Side-chain substitutions in a nanobody against ribosome hibernation promoting factor

The target was ribosome hibernation promoting factor from Bdellovibrionota.

Target sequence: MTLNISFKHLDPTDAIKNYTSEKSEKLRKYFNGKTAISWNFTVEKANHIAHCHLIGNNMNYFGEATTTDLYASIDLAIDKIETQLRKHKEKIKNHHKQAKETNEEESS

Starting nanobody, numbered sequentially along the chain: EVQLVESGGGLVQPGRSLTLSCAASGFTVSSYVVGWYRQAPGKQRELVAAIINGQLFYADSVKGRFTISRDNAKNSIYLQMNSLRPEDTALYYCAAGGKYSHELYWGQGTQVTVSS

The predicted pose of the binder on its target:
């Protein structure tokens, strides 16, 4: 897992970096290959925005949350991505009966 | 219609360089996550390099040797491969993903073979 964290309008701290890294590790169990995770944090007035985008072997996922507490925003963004990953895991499981899905994809 | 067309592969000796190109149509490369993947015979397709929100990502096996870049005017993505090794031999794919789609779009691939 490769993790990049960008800060805008707030000072980076080891506490935020460590928390973000620890929470991002929760996503590892959904992947069996290398992943890239991009976090962008910003503050606009009282709003603490956490934006996360990840790309895996065949998929990409996006989660964003805004609260008055950056740590809460990180937790919510992770939850949104986890929900998407669980839905995709269930979808992939159901598609085992459709062996031809990986041969050719229809556009859009 | 989203299309990705790779080019620039070939047979090269170890230690040499190649530049792969990916021409995109049906979307703007600056608006998508874009990357390069490779698949060697008998192996899983693996992420080699990506651009996500302006941030560059590289697999450990290619760091310092490969460079991903994007040309928004030509709507194209590139992979500069330096100091090539026999283990870099693979079919290389350009990939793109939008904000609202979990599935990646793929090109047809371009073969890179590194051997004496």
């Amino acid at each position: 897992m490769t993790l990049n964290i960008s800060f805008k309008h707030l000072d980076p701290t080891d506490a935020i970096k460590n928390y973000t890294s620890e929470k991002s590790e929760k996503l590892r169990k959904y992947f069996n290959g290398k992943t890239a995770i991009s976090w962008n944090f910003t503050v606009e007035k009282a709003n603490h925005i956490a934006h996360c985008h990840l790309i895996g072997n065949n998929m990409n996922y996006f989660g964003e949350a805004t609260t008055t507490d950056l740590y809460a925003s990180i937790d919510l963004a992770i939850d949104k991505i986890e929900t998407q990953l669980r839905k995709h895991k269930e979808k992939i499981k159901n598609h085992h009966k459709q062996a031809k899905e990986t041969n050719e994809e229809e556009s859009s | 219609e989203v299309q990705l067309v790779e080019s620039g592969g070939g047979l090269v000796q170890p230690g040499r360089s190649l530049t792969l190109s990916c021409a995109a149509s049906g979307f703007t490369v600056s608006s998508y996550v874009v990357g390069w993947y490779r698949q060697a015979p008998g192996k899983q397709r693996e992420l080699v390099a990506a651009i996500i929100n302006g941030q560059l990502f590289y697999a450990d096996s290619v760091k310092g040797r490969f460079t991903i870049s994007r040309d928004n005017a030509k709507n194209s993505i590139y992979l500069q491969m330096n100091s090539l090794r026999p283990e870099d031999t693979a079919l290389y794919y350009c990939a793109a993903g939008g904000k609202y789609s979990h599935e990646l779009y793929w090109g047809q691939g371009t073969q890179v073979t590194v051997s004496s």

All structures were computer models, and every effect on binding was predicted from them rather than measured.

Step 1. L104W, in the binder's CDR3, ranked lower than the starting design. Leucine had rested against target N58, M59 and N60, where a loop runs into a strand. With tryptophan, the nanobody could not be placed reliably, perhaps because the bulky ring fitted this patch poorly. The starting design remained the template, the best design so far.

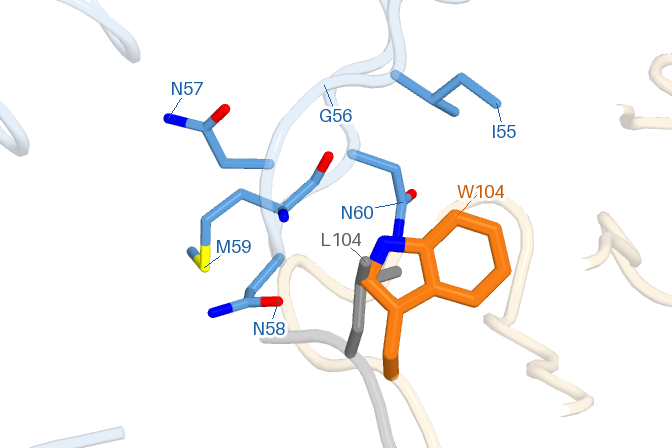
L104W beside target N58, M59 and N60, with the old side chain gray, the new one orange and target residues blue. In every panel, a dashed line is a polar contact in that particular model; the text follows the consensus of the predictions, so the two can differ.

Step 2. L104I, at the same position, sent computed binding sharply up. Isoleucine covered the same target residues, N58 to N60, but the framework became more involved: binder Y37 met target G56, and binder R45 hydrogen-bonded to target N57 and N58. Meanwhile, binder K99 left target F62, and the backbone of binder H102 lost its bonds to target N60. Branching closer to the backbone may have shifted how the nanobody sat. This variant became the template.

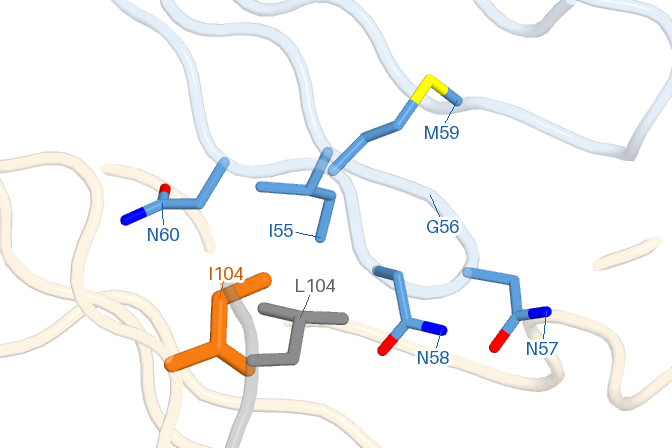
L104I against the target stretch from I55 to N60.

Step 3. N53S and F57N in CDR2, with H102N and I104L in CDR3, ranked far lower. Binder S53, N57 and N102 all formed hydrogen bonds, but N57 lacked the phenylalanine's reach to target T2 and I37. Binder Y37 also left target G56, and R45 lost its bond to target N57. The new polar contacts apparently did not make up for these losses, although no single substitution could be blamed.

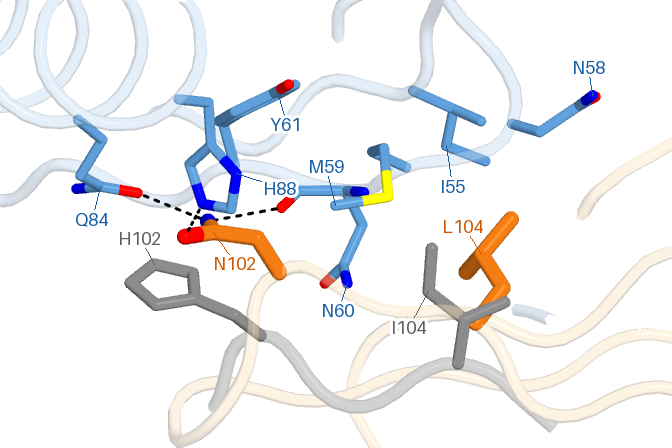
H102N and I104L near target N58, M59, N60, Y61 and Q84.

Step 4. With V33Q in CDR1, computed binding went down steeply. Valine had nestled against target H53 and I55, and the variant yielded no trustworthy model of the complex. A longer, polar side chain was probably a poor match for this compact contact with a ring and a hydrocarbon side chain.

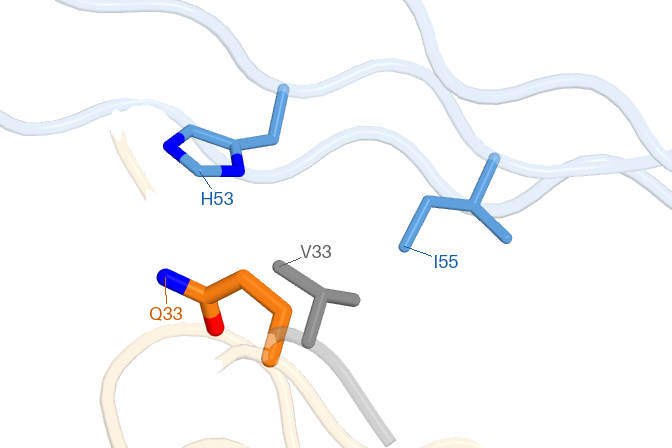
V33Q opposite target H53 and I55.

Step 5. The combination of L56P and F57L in CDR2 with H102Y and I104L in CDR3 ranked far below the template. Its position on the target was uncertain. In the template, the backbone of binder L56 bonded to target N4, and F57 lay across neighbouring target strands. Proline restricts the backbone and leucine lacks a flat ring, so either could have disturbed this region, but their effects were inseparable from the CDR3 changes.

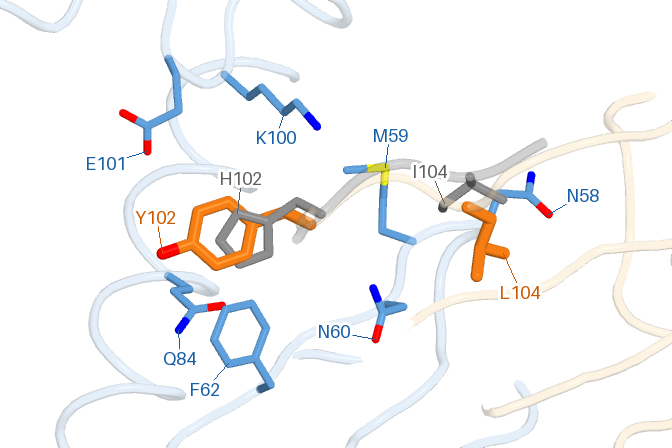
H102Y and I104L with target N58, M59, N60, F62 and Q84.

Step 6. H102P in CDR3 left computed binding essentially unchanged. Histidine had touched target Y61, F62 and Q84, with hydrogen bonds to Q84 and the N60 backbone. Proline only grazed N60, and binder Q55 also lost its packing against target N4. The histidine's contacts thus seemed to contribute less than their appearance suggested. The template kept H102.

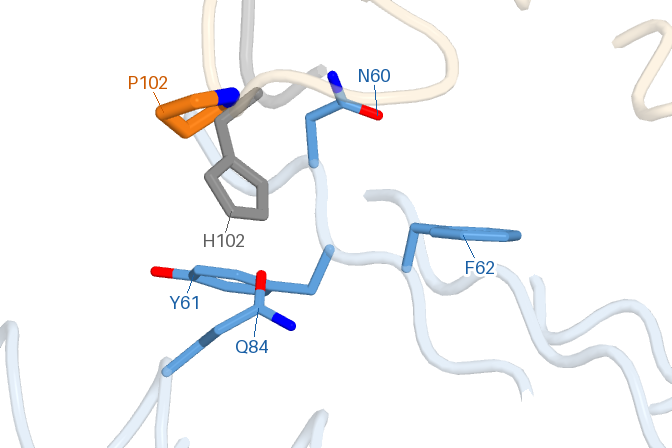
H102P beside target N60, Y61, F62 and Q84.

Step 7. N53D in CDR2 brought computed binding down. Asparagine had only brushed target S38, N40, H51 and H53, whereas aspartate hydrogen-bonded to N40 and H53. The contacts did not explain the decline. One possibility was that drawing a charged group out of water cost more than the new bonds returned.

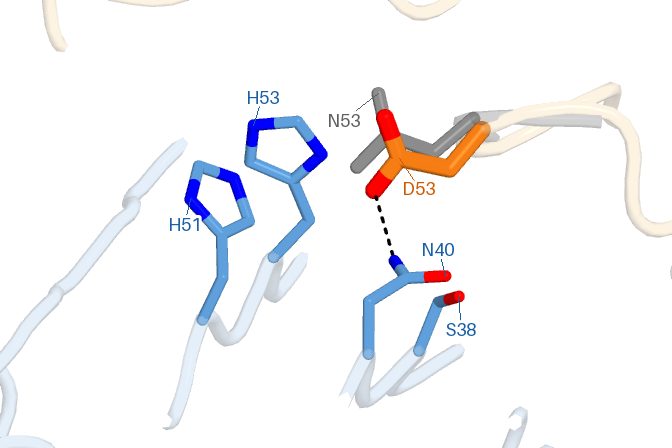
N53D among target S38, N40, H51 and H53.

Step 8. Y100S in CDR3 ranked about level with the template. The tyrosine ring had leaned on target H51 and F62, while serine scarcely reached F62. Removing so much side chain to so little effect suggested that this aromatic contact was dispensable. The substitution was not carried forward.

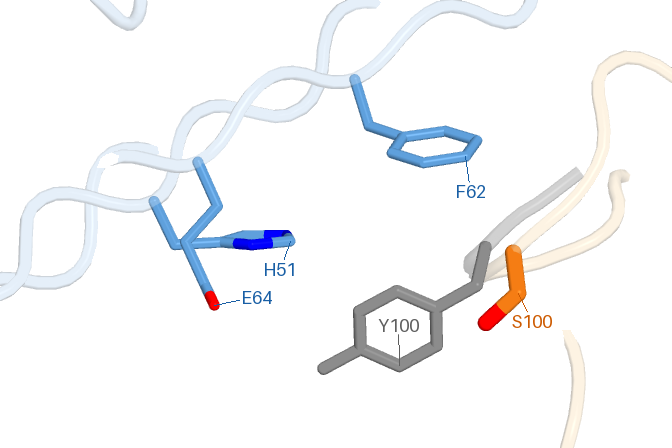
Y100S near target H51, F62 and E64.

Step 9. With V34L in CDR1, Q55N in CDR2, and S101T and H102N in CDR3, computed binding went up. The shorter amide of binder N55 kept the bond to target S38 and exchanged one to the W39 backbone for one to S6. Nearby, the backbones of binder I52 and N53 gained bonds to target S38 and N40, suggesting a closer fit of CDR2. Binder L34 made no lasting contact, T101 kept its backbone bond to target N60, and N102 retained the histidine's hydrogen bonds without its packing. The credit belonged to the group, and all four entered the template.

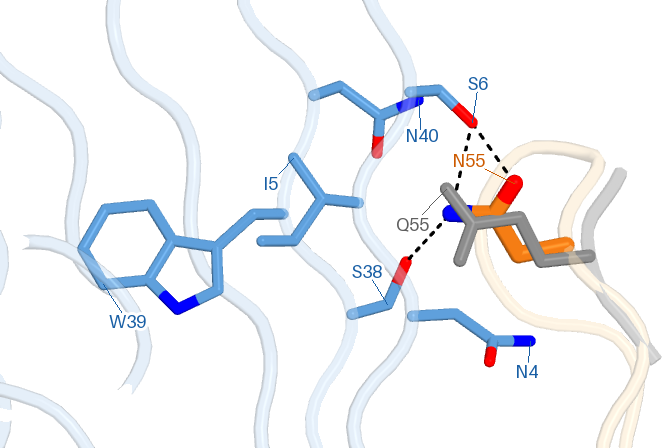
Q55N with target N4, S6, S38, W39 and N40.

Step 10. G98P in CDR3 ranked far lower than the new template. The backbone bond to target N60 survived, but binder R45 no longer lay against target N57, and binder L47 and I52 both left target A36. Replacing flexible glycine with a rigid ring may have altered the loop enough to unseat distant parts of the interface.

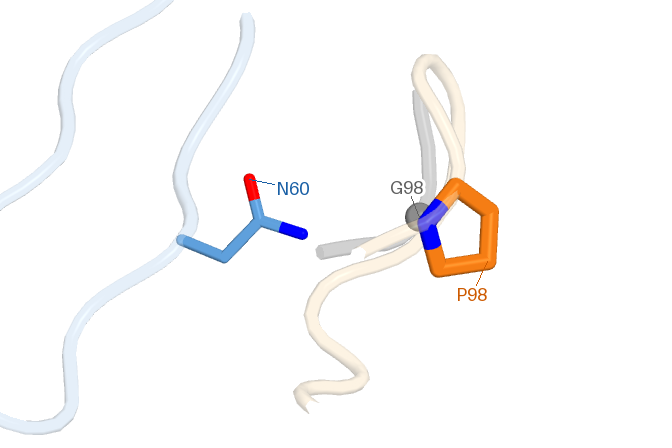
G98P next to target N60.

Step 11. V33F in CDR1, A50F and N53T in CDR2, and K99M in CDR3 together drove computed binding far down. Both phenylalanines pressed on target I55, binder T53 bonded to target N40 but not H51, and M99 stayed as peripheral as the lysine. Binder R45 lost its side-chain bonds to target N57 and N58, gaining only a backbone bond to N57. The added bulk may have displaced the framework.

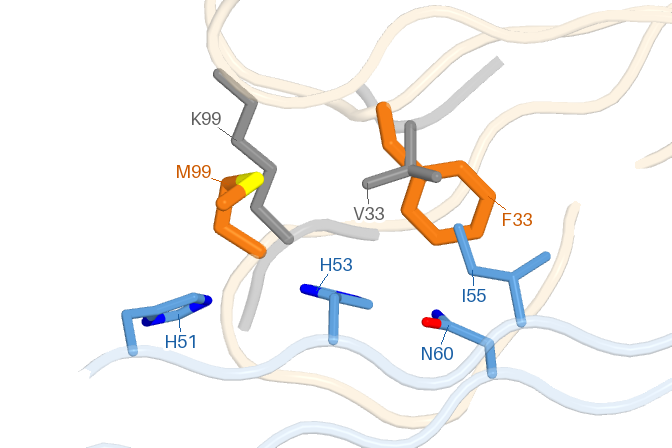
V33F and K99M with target H51, H53, I55 and N60.

Step 12. A variant carrying V33A in CDR1, N53S and F57N in CDR2, and T101S in CDR3 ranked much lower. Binder A33 no longer reached target I55, and S53 lost the bonds to target N40 and H51. Of the phenylalanine's broad footprint, binder N57 kept only target T2 and A36. Binder S101 preserved the backbone bond to target N60. Collectively, the smaller side chains probably left too little of the target's strands covered.

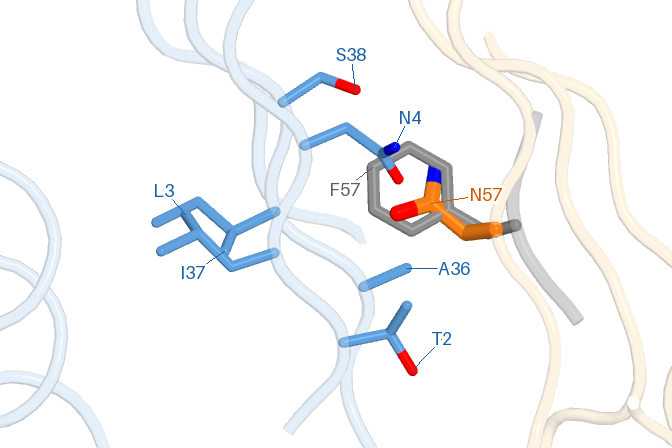
F57N over target T2, L3, N4, A36, I37 and S38.

Step 13. After V33S in CDR1, I52H and F57N in CDR2, and G98S in CDR3, computed binding fell a long way. No dependable arrangement of the complex emerged. Binder V33, I52 and F57 had formed a nonpolar surface over target residues including A36, S38, H53 and I55. Making that surface polar was a plausible cause, though the loss of glycine could also have mattered.

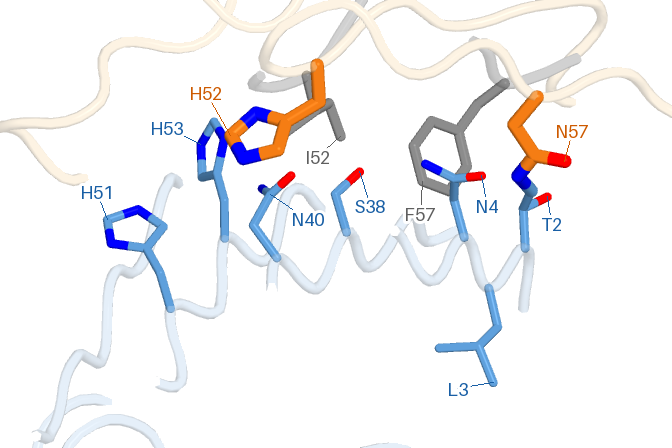
I52H and F57N with target T2, N4, S38, H51 and H53.

Step 14. E103K in CDR3 made no appreciable difference to the ranking. Either residue bonded to target N60 through its backbone, and binder N102 gained a contact with target Y61. Because the bond did not involve the side chain, even a charge reversal was apparently tolerated. The template retained E103.

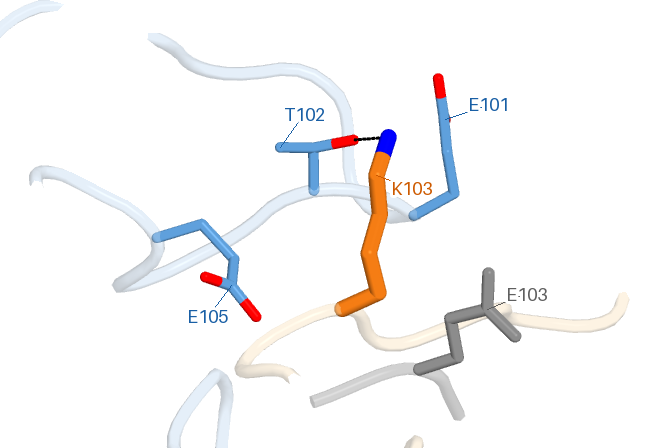
E103K with target E101, T102 and E105.

Step 15. F57A in CDR2, combined with G97N, G98F and I104R in CDR3, ranked far lower. The models gave no reliable placement, so the new contacts were unknown. The substitutions removed the ring spanning the target's strands, enlarged both glycines near target N60, and put a charge where isoleucine had met target N58 to N60. Any of these could have contributed.

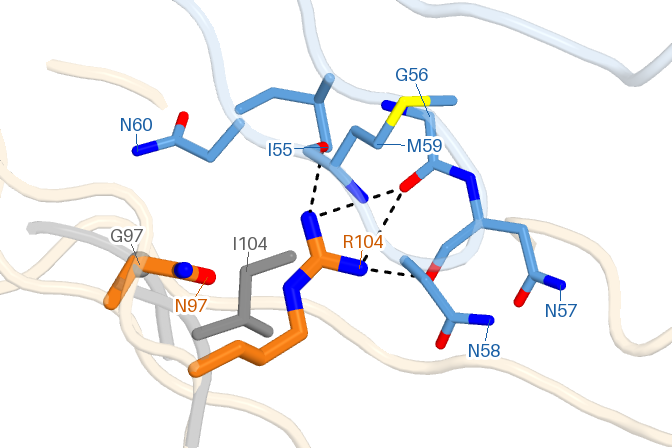
I104R and G97N along target I55 to N60.

Step 16. S30R in CDR1, L56P in CDR2, and N102P and I104F in CDR3 lowered computed binding greatly. The bound arrangement was again unresolved. Binder S30 had made no consistent contact, whereas L56 had bonded to target N4, and N102 to target N60 and Q84. Proline at 102 had been tolerated in an earlier template, making L56P and I104F likelier causes, though neither was tested alone.

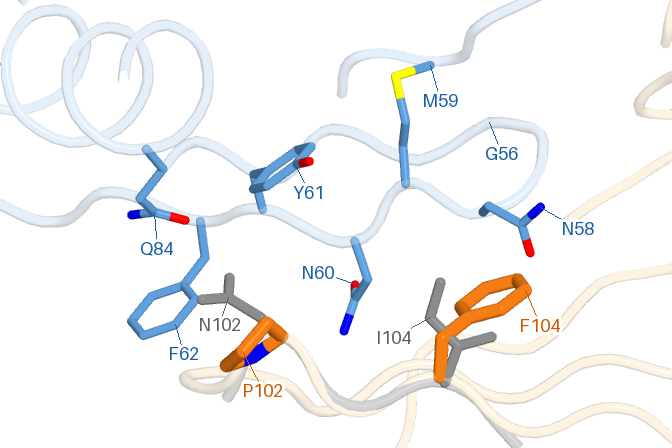
I104F and N102P, laid onto the template's pose, near target N58 to F62 and Q84.

Step 17. I104L alone, restoring the original CDR3 residue, ranked far below the template. Leucine still met target N58 to N60, and binder K99 and N102 even gained contacts. However, binder Y37 left target G56, and R45 lost its bond to target N57. This largely mirrored step 2, supporting the inference that isoleucine's shape helped the framework engage the target loop.

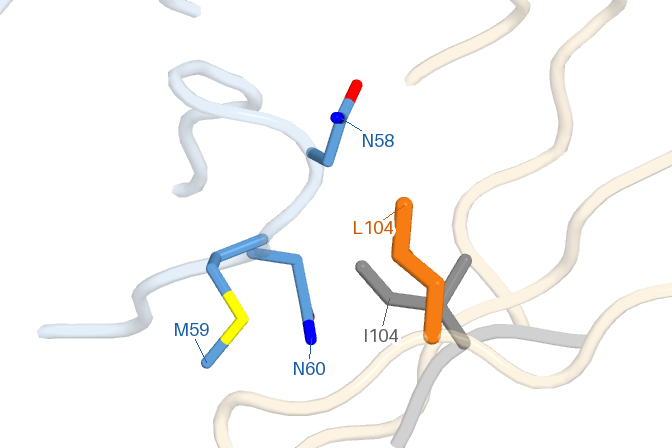
I104L against target N58, M59 and N60.

Step 18. With T101I in CDR3, computed binding dropped sharply. Threonine's backbone bond to target N60 gave way to a glancing contact. Binder R45 traded its side-chain hold on target N57 for a backbone bond and L47 left target A36, while N102 gained a bond to target H88. The larger, nonpolar residue may have reshaped a loop that had accommodated serine and threonine. The template kept T101.

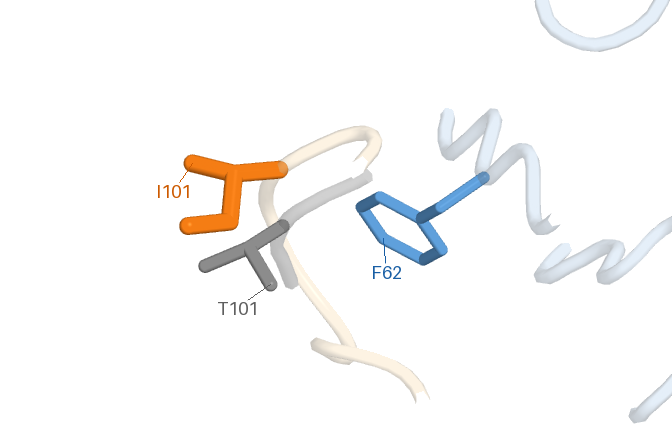
T101I near target F62.

The best design was the template from step 9, carrying V34L, Q55N, S101T, H102N and L104I. It ranked far higher than the starting nanobody, and its interface was predicted with confidence.

Final sequence: EVQLVESGGGLVQPGRSLTLSCAASGFTVSSYVLGWYRQAPGKQRELVAAIINGNLFYADSVKGRFTISRDNAKNSIYLQMNSLRPEDTALYYCAAGGKYTNEIYWGQGTQVTVSS

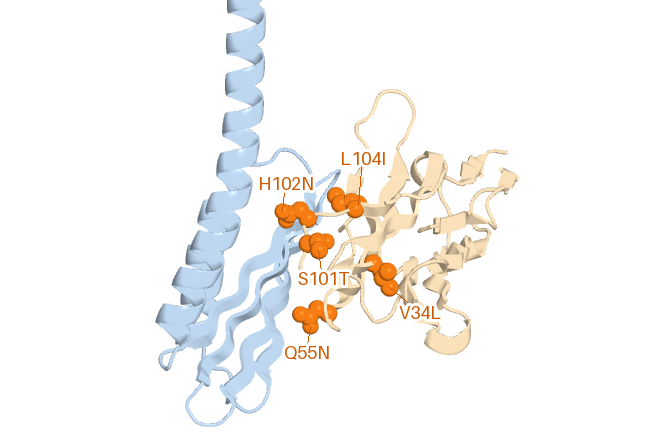
The final complex, with the target pale blue, the binder pale orange and side chains that differ from the start as orange spheres.

Against this target, the predictions most clearly favored isoleucine at binder position 104, lying on target N58 to N60, with framework Y37 and R45 holding the target's G56 to N58 loop. Framework L47 against target T35, A36 and I55, and a salt bridge from binder E46 to target K34, extended that surface, although these framework residues were never varied.

Across the target's strands, the predictions favored compact, nonpolar V33 and neutral N53 in the binder. Hydrophobic I52, aromatic F57 and the short amide of N55 were supported only by combined substitutions. Near target N60, the preferred CDR3 had glycine at 98 and a small hydroxyl-bearing residue at 101, while positions 100, 102 and 103 each tolerated a substantial change.

The substitutions to avoid were leucine or tryptophan at 104, glutamine at 33, aspartate at 53, proline at 98 and isoleucine at 101. Extra local contacts did not ensure better predicted binding, especially when the framework lost part of its hold on the target loop.